Substitutions in a minibinder against a Chlorobiaceae redoxin

The starting design was a 73-residue minibinder with a long N-terminal loop leading into helices, and it had no reliably predicted position on its target, a redoxin domain protein from Chlorobiaceae. All structures and binding outcomes described here were computed, not measured.

Target sequence: MKKMVFSLKRRVFALLFLGTLAATLFAPTPAAALPLAPEFTAVSLDGKTVASTKLAGKAYIVNFFASWCPPCRAEIPDMVLLQKKYESKGFTFIGVAVNENEPSMRAFITKNGISYPVVMVEERLIKAFSRYIEGGIRAIPTSFVVNSSGRITQVITGGRSKEVFEKIIIDALKKPVTHK

Starting design: EEDPGLSMPIPPFKKPRDQRLFTRAYMLMFRRFRDGEGSDEAVRAAFKPLIENDDPEVAALARRTYASFLASR

The two are predicted to dock like this:
């Protein structure tokens, strides 16, 4: 009698334990979340407000650069073409000019036909994005790719070809996969 | 996968002269590398006063940058 009572209690406990373990094994593991892009607000050189809150639902690339930076200059014609191609699809570049004076940057924007917003760097802006790259922003060009969910998907140091940027833009525009 | 493109260090130097010299030397190096303009001697001459700088931060960055140029040859 004591042996049968033990066997039944062990079966019930084993089923409850197995069911609890199976539920935890089948529970969706939280996907590692991509880091949220930092909040920011700046005024572009054309007088428009550029704010992370106004970019909600859009993909964007924050590009730290300067007019005196040769590899930055080399990629700008391609970025201008990609801006024109993708701005109607919910994408924009945001140029952040570092170690630059405003008159020189305005002349550079005009000369190069830059149609995307350019802001002059502020300490808080470079500090906010520097948290997403080890050692901070120490070289340019440096780009932060933000997807349509407001998450940083890539940090890119150095120039890239038009084809590489286009693939990055297309990927950043993709909607998250839904669990259906 | 594409090769990582070239990047330019943001010069952290205290003296504006050292910042201007580094920016100029980097520009000559980049034009030499990308466009074949100028000469290797002109690039070396532009980096020399930076490598020989009495500020060890300037000299160290200049040596690393110039070493990368030589490795790309």
């Amino acid at each position: 009698m004591k042996k049968m009572v033990f066997s039944l209690k062990r079966r019930v406990f084993a089923l409850l334990f197995l069911g609890t373990l199976a539920a935890t094994l089948f529970a969706p593991t939280p996907a590692a979340a991509l880091p949220l892009a930092p909040e920011f607000t700046a005024v572009s050189l054309d007088g428009k407000t550029v704010a992370s809150t106004k970019l909600a639902g859009k993909a964007y690339i924050v590009n730290f650069f300067a007019s005196w930076c040769p590899p930055c200059r080399a990629e700008i014609p391609d970025m201008v073409l990609l801006q024109k191609k993708y701005e109607s699809k919910g994408f924009t570049f945001i140029g952040v000019a570092v170690n630059e004076n405003e008159p020189s940057m305005r002349a550079f924007i005009t000369k190069n036909g830059i149609s995307y917003p350019v802001v002059m760097v502020e300490e808080r802006l470079i500090k906010a994005f520097s948290r997403y790259i080890e050692g901070g922003i120490r070289a340019i060009p440096t780009s932060f790719v933000v997807n349509s969910s407001g998450r940083i998907t890539q940090v890119i140091t150095g120039g890239r070809s038009k084809e590489v940027f286009e693939k990055i833009i297309i990927d950043a525009l993709k909607k998250p996969v839904t669990h259906k | 996968e594409e090769d990582p493109g070239l990047s330019m260090p943001i010069p952290p130097f205290k003296k504006p002269r050292d910042q201007r010299l580094f920016t100029r030397a980097y520009m000559l190096m980049f034009r030499r590398f990308r466009d074949g303009e100028g000469s290797d001697e002109a690039v070396r001459a532009a980096f020399k006063p930076l490598i020989e700088n009495d500020d060890p931060e300037v000299a160290a960055l200049a040596r690393r940058t110039y070493a990368s140029f030589l490795a790309s040859r």

Each round altered the best design so far, called the template, and was judged against it.

Round 1 combined S7A and D35Y, and the modelled interaction became much stronger. The binder now took up a defined position, with Ala7 in its loop resting on the target's Thr157 and Tyr35 in its first helix grazing the target's Ala74. Both substitutions replaced a polar side chain with a more hydrophobic one, but their shares of the gain could not be separated. This variant became the template.

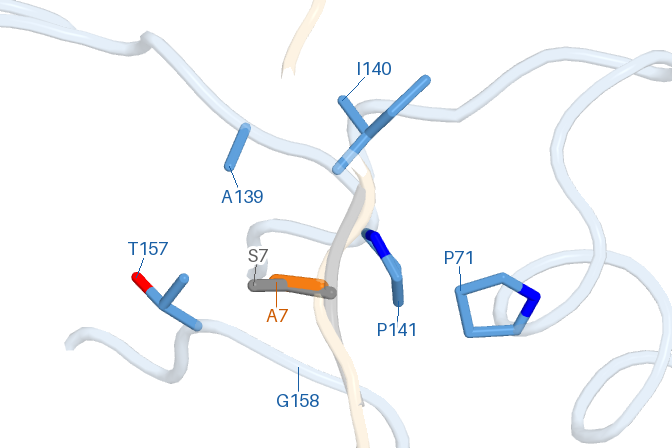
S7A near the target's Thr157 and Gly158, with the old side chain in gray, the new one in orange and target residues in blue. Dashes in these pictures mark polar contacts in a single prediction; the description keeps to bonds found in a majority of the models.

Round 2 paired G5D with I10L, making binding far less likely by the model. In the binder's loop, Gly5 had lightly touched target residues Gly158 to Arg160, while Ile10 had lain against Ile137 to Ile140 and formed a backbone hydrogen bond with Arg138. The variant had no dependable placement. Either the added charge or the reshaped hydrophobic side chain could have been responsible.

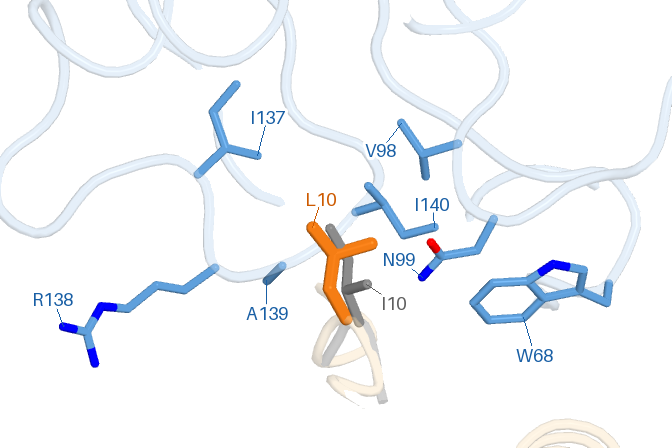
I10L beside target residues Val98 and Ile137 to Ile140.

In round 3, L6M and Y26V greatly weakened the modelled interaction. The binder's Leu6 had made a backbone hydrogen bond to the target's Gly159, and Tyr26, in the first helix, had covered the target's Pro70 and Pro71. The model could no longer settle on an arrangement. Aromatic rings stack well on proline, so losing the tyrosine was a plausible cause, though it was not tested alone.

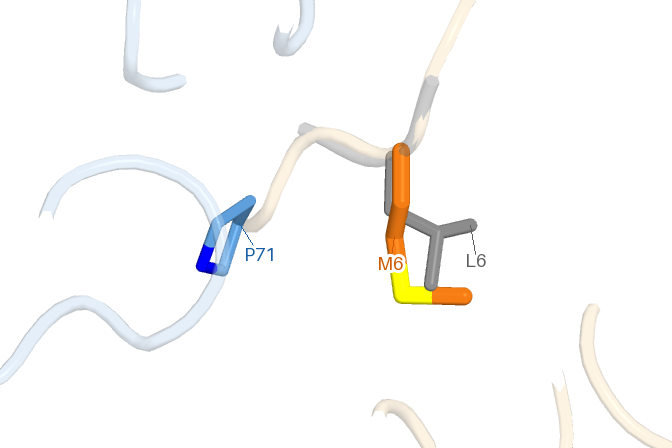
L6M near the target's Pro71.

Round 4 introduced M27P and F30K, and predicted binding became much less likely. On the binder's first helix, Met27 had leaned on the target's Pro70, and Phe30 on Pro70, Pro71 and Ala74. Proline tends to break a helix and lysine puts a charge against a nonpolar patch, so either might explain why the complex became uncertain.

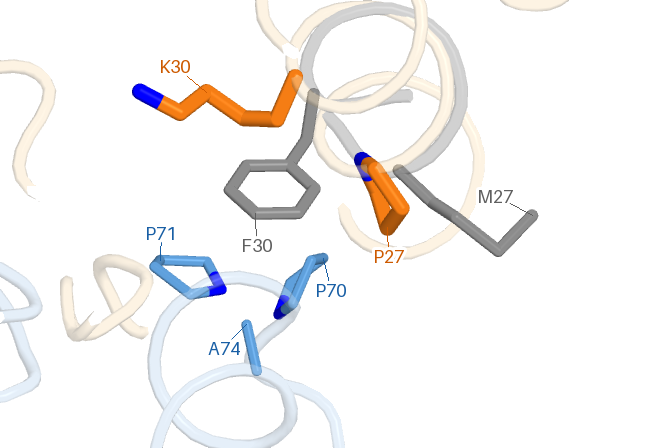
F30K and M27P, laid onto the earlier design's pose, with the target's Pro70, Pro71 and Ala74.

Round 5 tested M27E alone, and the modelled interaction grew far stronger. Like methionine, the binder's Glu27 lay against the target's Pro70, but it also formed a salt bridge with Arg73. Its methylene groups apparently preserved the packing while its carboxylate paired with the neighboring positive charge. The substitution was carried forward.

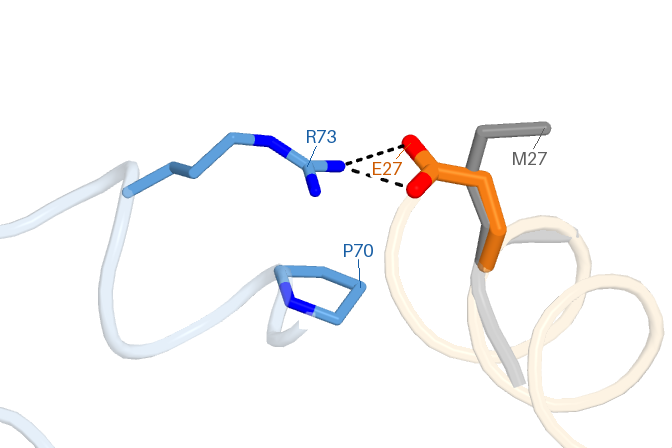
M27E with the target's Pro70 and Arg73.

With I10V in round 6, the design was far less likely to bind, by the model. The binder's Val10 kept the backbone bond to the target's Arg138 and the packing along Arg138 to Ile140, but no longer reached Val98 or Ile137. The adjacent binder residue, Pro11, also lost contact with the target's Trp68. Valine, one carbon smaller than isoleucine, seemed too short to fill this site.

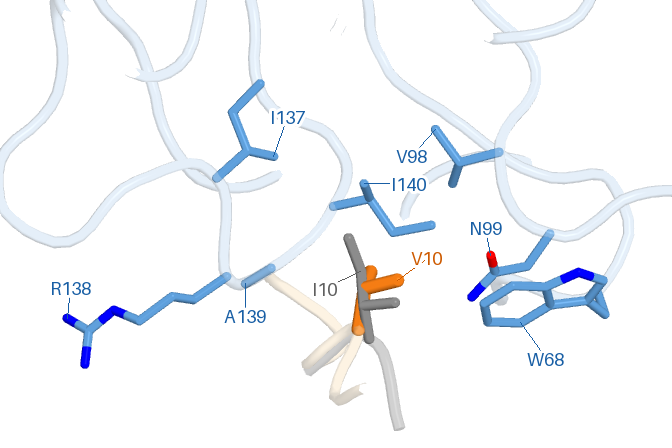
I10V among the target's Trp68, Val98 and Ile137 to Ile140.

Round 7 brought together E1Y and I10L, and the modelled interaction weakened sharply. The binder's first residue merely traded a glancing contact with the target's Val164 for one with Ser161. Leu10 retained most of isoleucine's contacts but missed the target's Ile137. Elsewhere, the binder's Asp3 and Met8 gained packing on Gly159 and Pro70, while its Gly5, Ala7 and Pro11 lost their hold on Gly159, Thr157 and Trp68, respectively. Leucine's different branching may have shifted the loop, although E1Y could also have contributed.

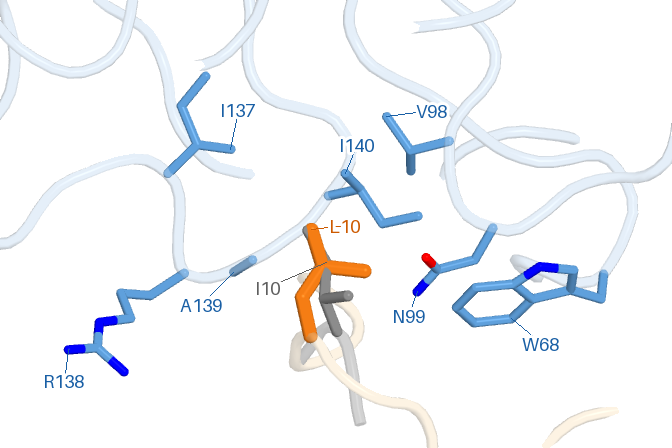
I10L with the target's Trp68, Val98 and Ile137 to Ile140.

S68R, in round 8, left the predicted likelihood of binding about the same. Neither serine nor arginine at this site in the binder's third helix made steady contact with the target. The backbone bond from the binder's Gly5 to the target's Gly159 disappeared at no evident cost, and the template was retained.

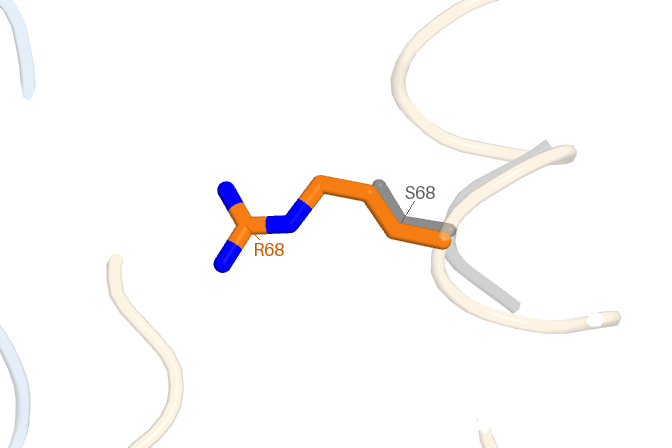
S68R, with no target residue close enough to be drawn.

Round 9 tried A7L, which made the modelled interaction weaker. The binder's Ala7 had packed only against the target's Thr157, whereas Leu7 also reached Ala139, Ile140 and Gly158. However, the binder's Gly5 lost its bond to Gly159, and its Phe30 came away from Ala74. The larger side chain may have gained its contacts by displacing other parts of the binder.

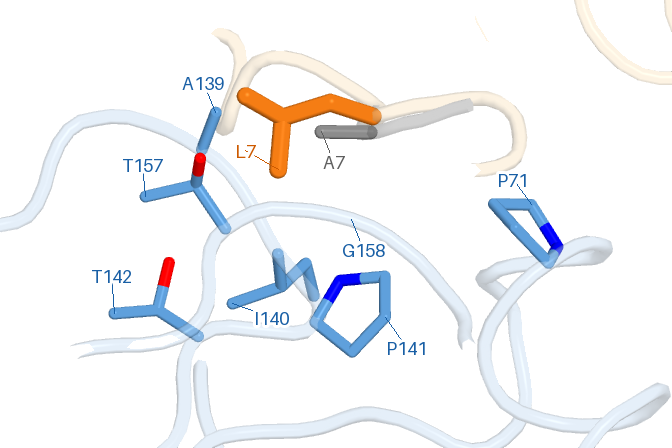
A7L near the target's Ala139, Ile140, Thr157 and Gly158.

In round 10, G5L made the design more likely to bind, by the model. The binder's Gly5 had hydrogen-bonded through its backbone to the target's Gly159, while Leu5 only brushed Pro71, so the contacts did not explain the gain. Replacing a flexible glycine might have steadied the loop. The template now included Leu5.

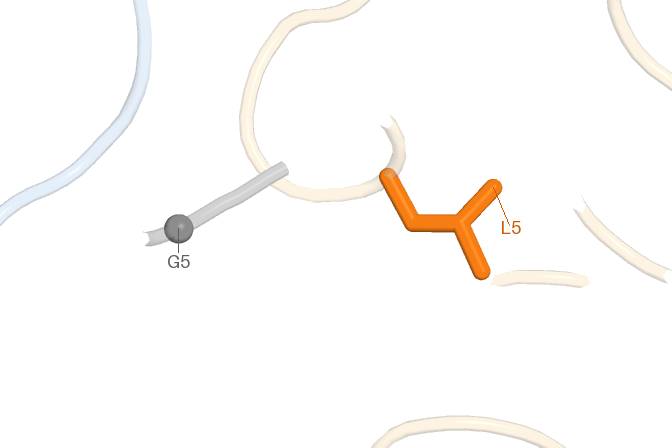
G5L, with the old binder laid onto the new pose and no target residue close enough to be drawn.

Round 11 combined E2R and F30S, and the modelled interaction was much weaker. The binder's Glu2 had only skimmed the target's Thr157 and Arg160, whereas Phe30 had been seated on Pro70, Pro71 and Ala74. No reliable placement remained. Serine could hardly cover that nonpolar surface, though reversing a charge near Arg160 may also have mattered.

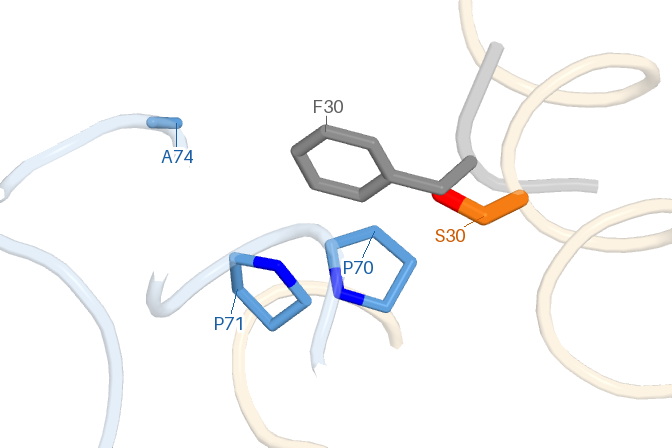
F30S with the target's Pro70, Pro71 and Ala74.

I10E followed in round 12 and left predicted binding far less likely. The binder's Ile10 had nestled against the target's Val98 and Ile137 to Ile140, but with glutamate the model could not place the binder with confidence. Despite the nearby Arg138, this site appeared to need a hydrophobic side chain, probably because partly burying a carboxylate is costly.

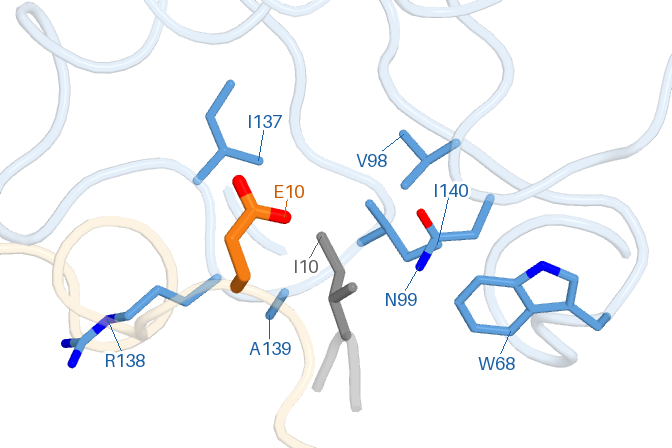
I10E, laid onto the earlier design's pose, with the target's Val98 and Ile137 to Ile140.

In round 13, M8E weakened the modelled interaction by a large margin. Met8, in the binder's loop, had packed against the target's Trp68, Cys69 and Pro71. Glu8 kept the Trp68 contact and a backbone hydrogen bond to Ile140 but lost Cys69 and Pro71, and the binder's Pro11 slipped off Trp68. Unlike the same exchange at position 27, this one gained no salt bridge to offset the loss of a nonpolar side chain.

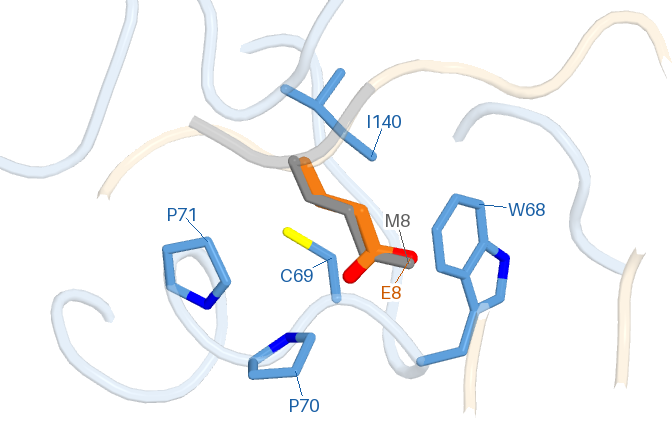
M8E beside the target's Trp68, Cys69, Pro71 and Ile140.

Round 14 joined I10A with F30E, and binding became far less likely by the model. The substitutions shrank the binder side chain that met the target's Val98 and Ile137 to Ile140, and put a charge on the one that covered Pro70, Pro71 and Ala74. The variant had no well-defined position, plausibly because both hydrophobic anchors were disturbed at once.

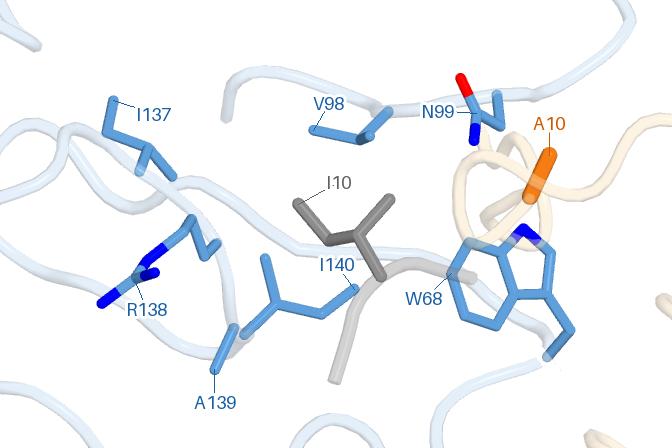
I10A, laid onto the earlier design's pose, with the target's Val98 and Ile137 to Ile140.

Round 15 paired L6W with P12N, and the modelled interaction became stronger. The binder's Leu6 had rested on the target's Gly158; Trp6 instead spread over Pro71, Ala74 and Gly159, keeping the backbone bond to Gly159. Binder position 12 had no lasting target contact before or after. The broad indole ring may have helped, but so might the change to the loop from removing a proline. Both substitutions entered the template.

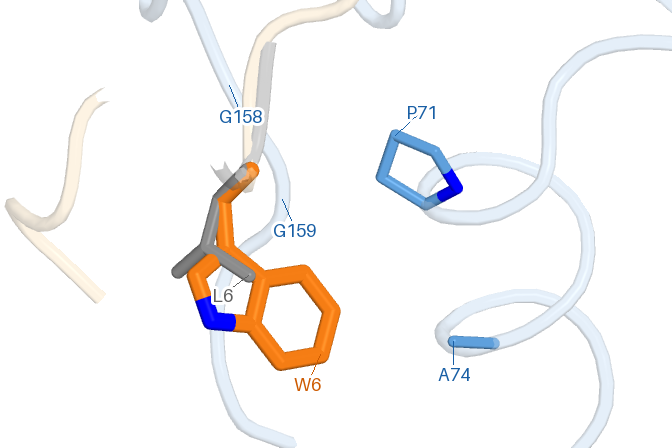
L6W near the target's Pro71, Ala74, Gly158 and Gly159.

W6I, in round 16, left the modelled interaction essentially unchanged. The binder's Ile6 gave up the packing on the target's Pro71, Ala74 and Gly159 and lay against Gly158, with the backbone bond to Gly159 intact. Tryptophan's wider reach therefore seemed dispensable, which cautioned against crediting it with the previous gain. The template kept Trp6.

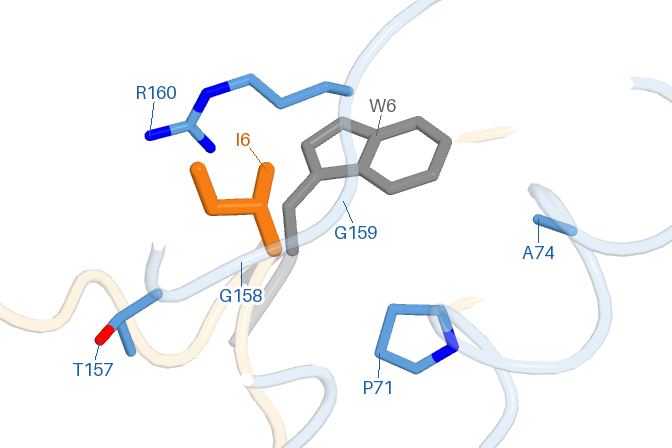
W6I near the target's Pro71, Ala74, Gly158 and Gly159.

The best design was thus the one from round 15, carrying G5L, L6W, S7A, P12N, M27E and D35Y. It had a confidently predicted interface and was far more likely to bind, by the model, than the starting design.

Final design: EEDPLWAMPIPNFKKPRDQRLFTRAYELMFRRFRYGEGSDEAVRAAFKPLIENDDPEVAALARRTYASFLASR

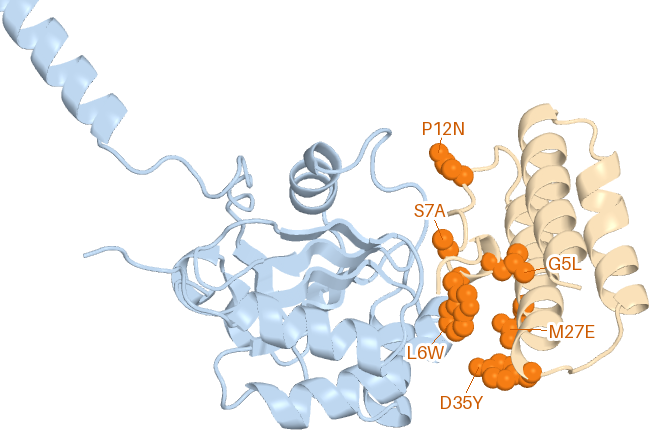
The whole final complex, with the target in pale blue, the binder in pale orange and side chains that differ from the start as orange spheres.

For this target, the predictions favored a binder loop held by backbone hydrogen bonds, from Glu1 to the target's Gly159 and Arg160, Trp6 to Gly159, Met8 to Ile140 and Ile10 to Arg138. Along that loop they favored isoleucine at position 10, nonpolar methionine at 8 and a small alanine at 7, with leucine preferred to glycine at 5 and either tryptophan or isoleucine accepted at 6. The binder's Pro11 and Thr23 packed against the target's Trp68. On the first helix, the predictions favored glutamate at 27 to pair with the target's Arg73, and the aromatic Tyr26 and Phe30 over Pro70 and Pro71, although these two were only ever changed alongside other residues. They argued against shortening or charging position 10, charging position 8 and enlarging position 7 to leucine, and, less certainly, against leucine at 10, proline at 27 or the loss of either aromatic ring.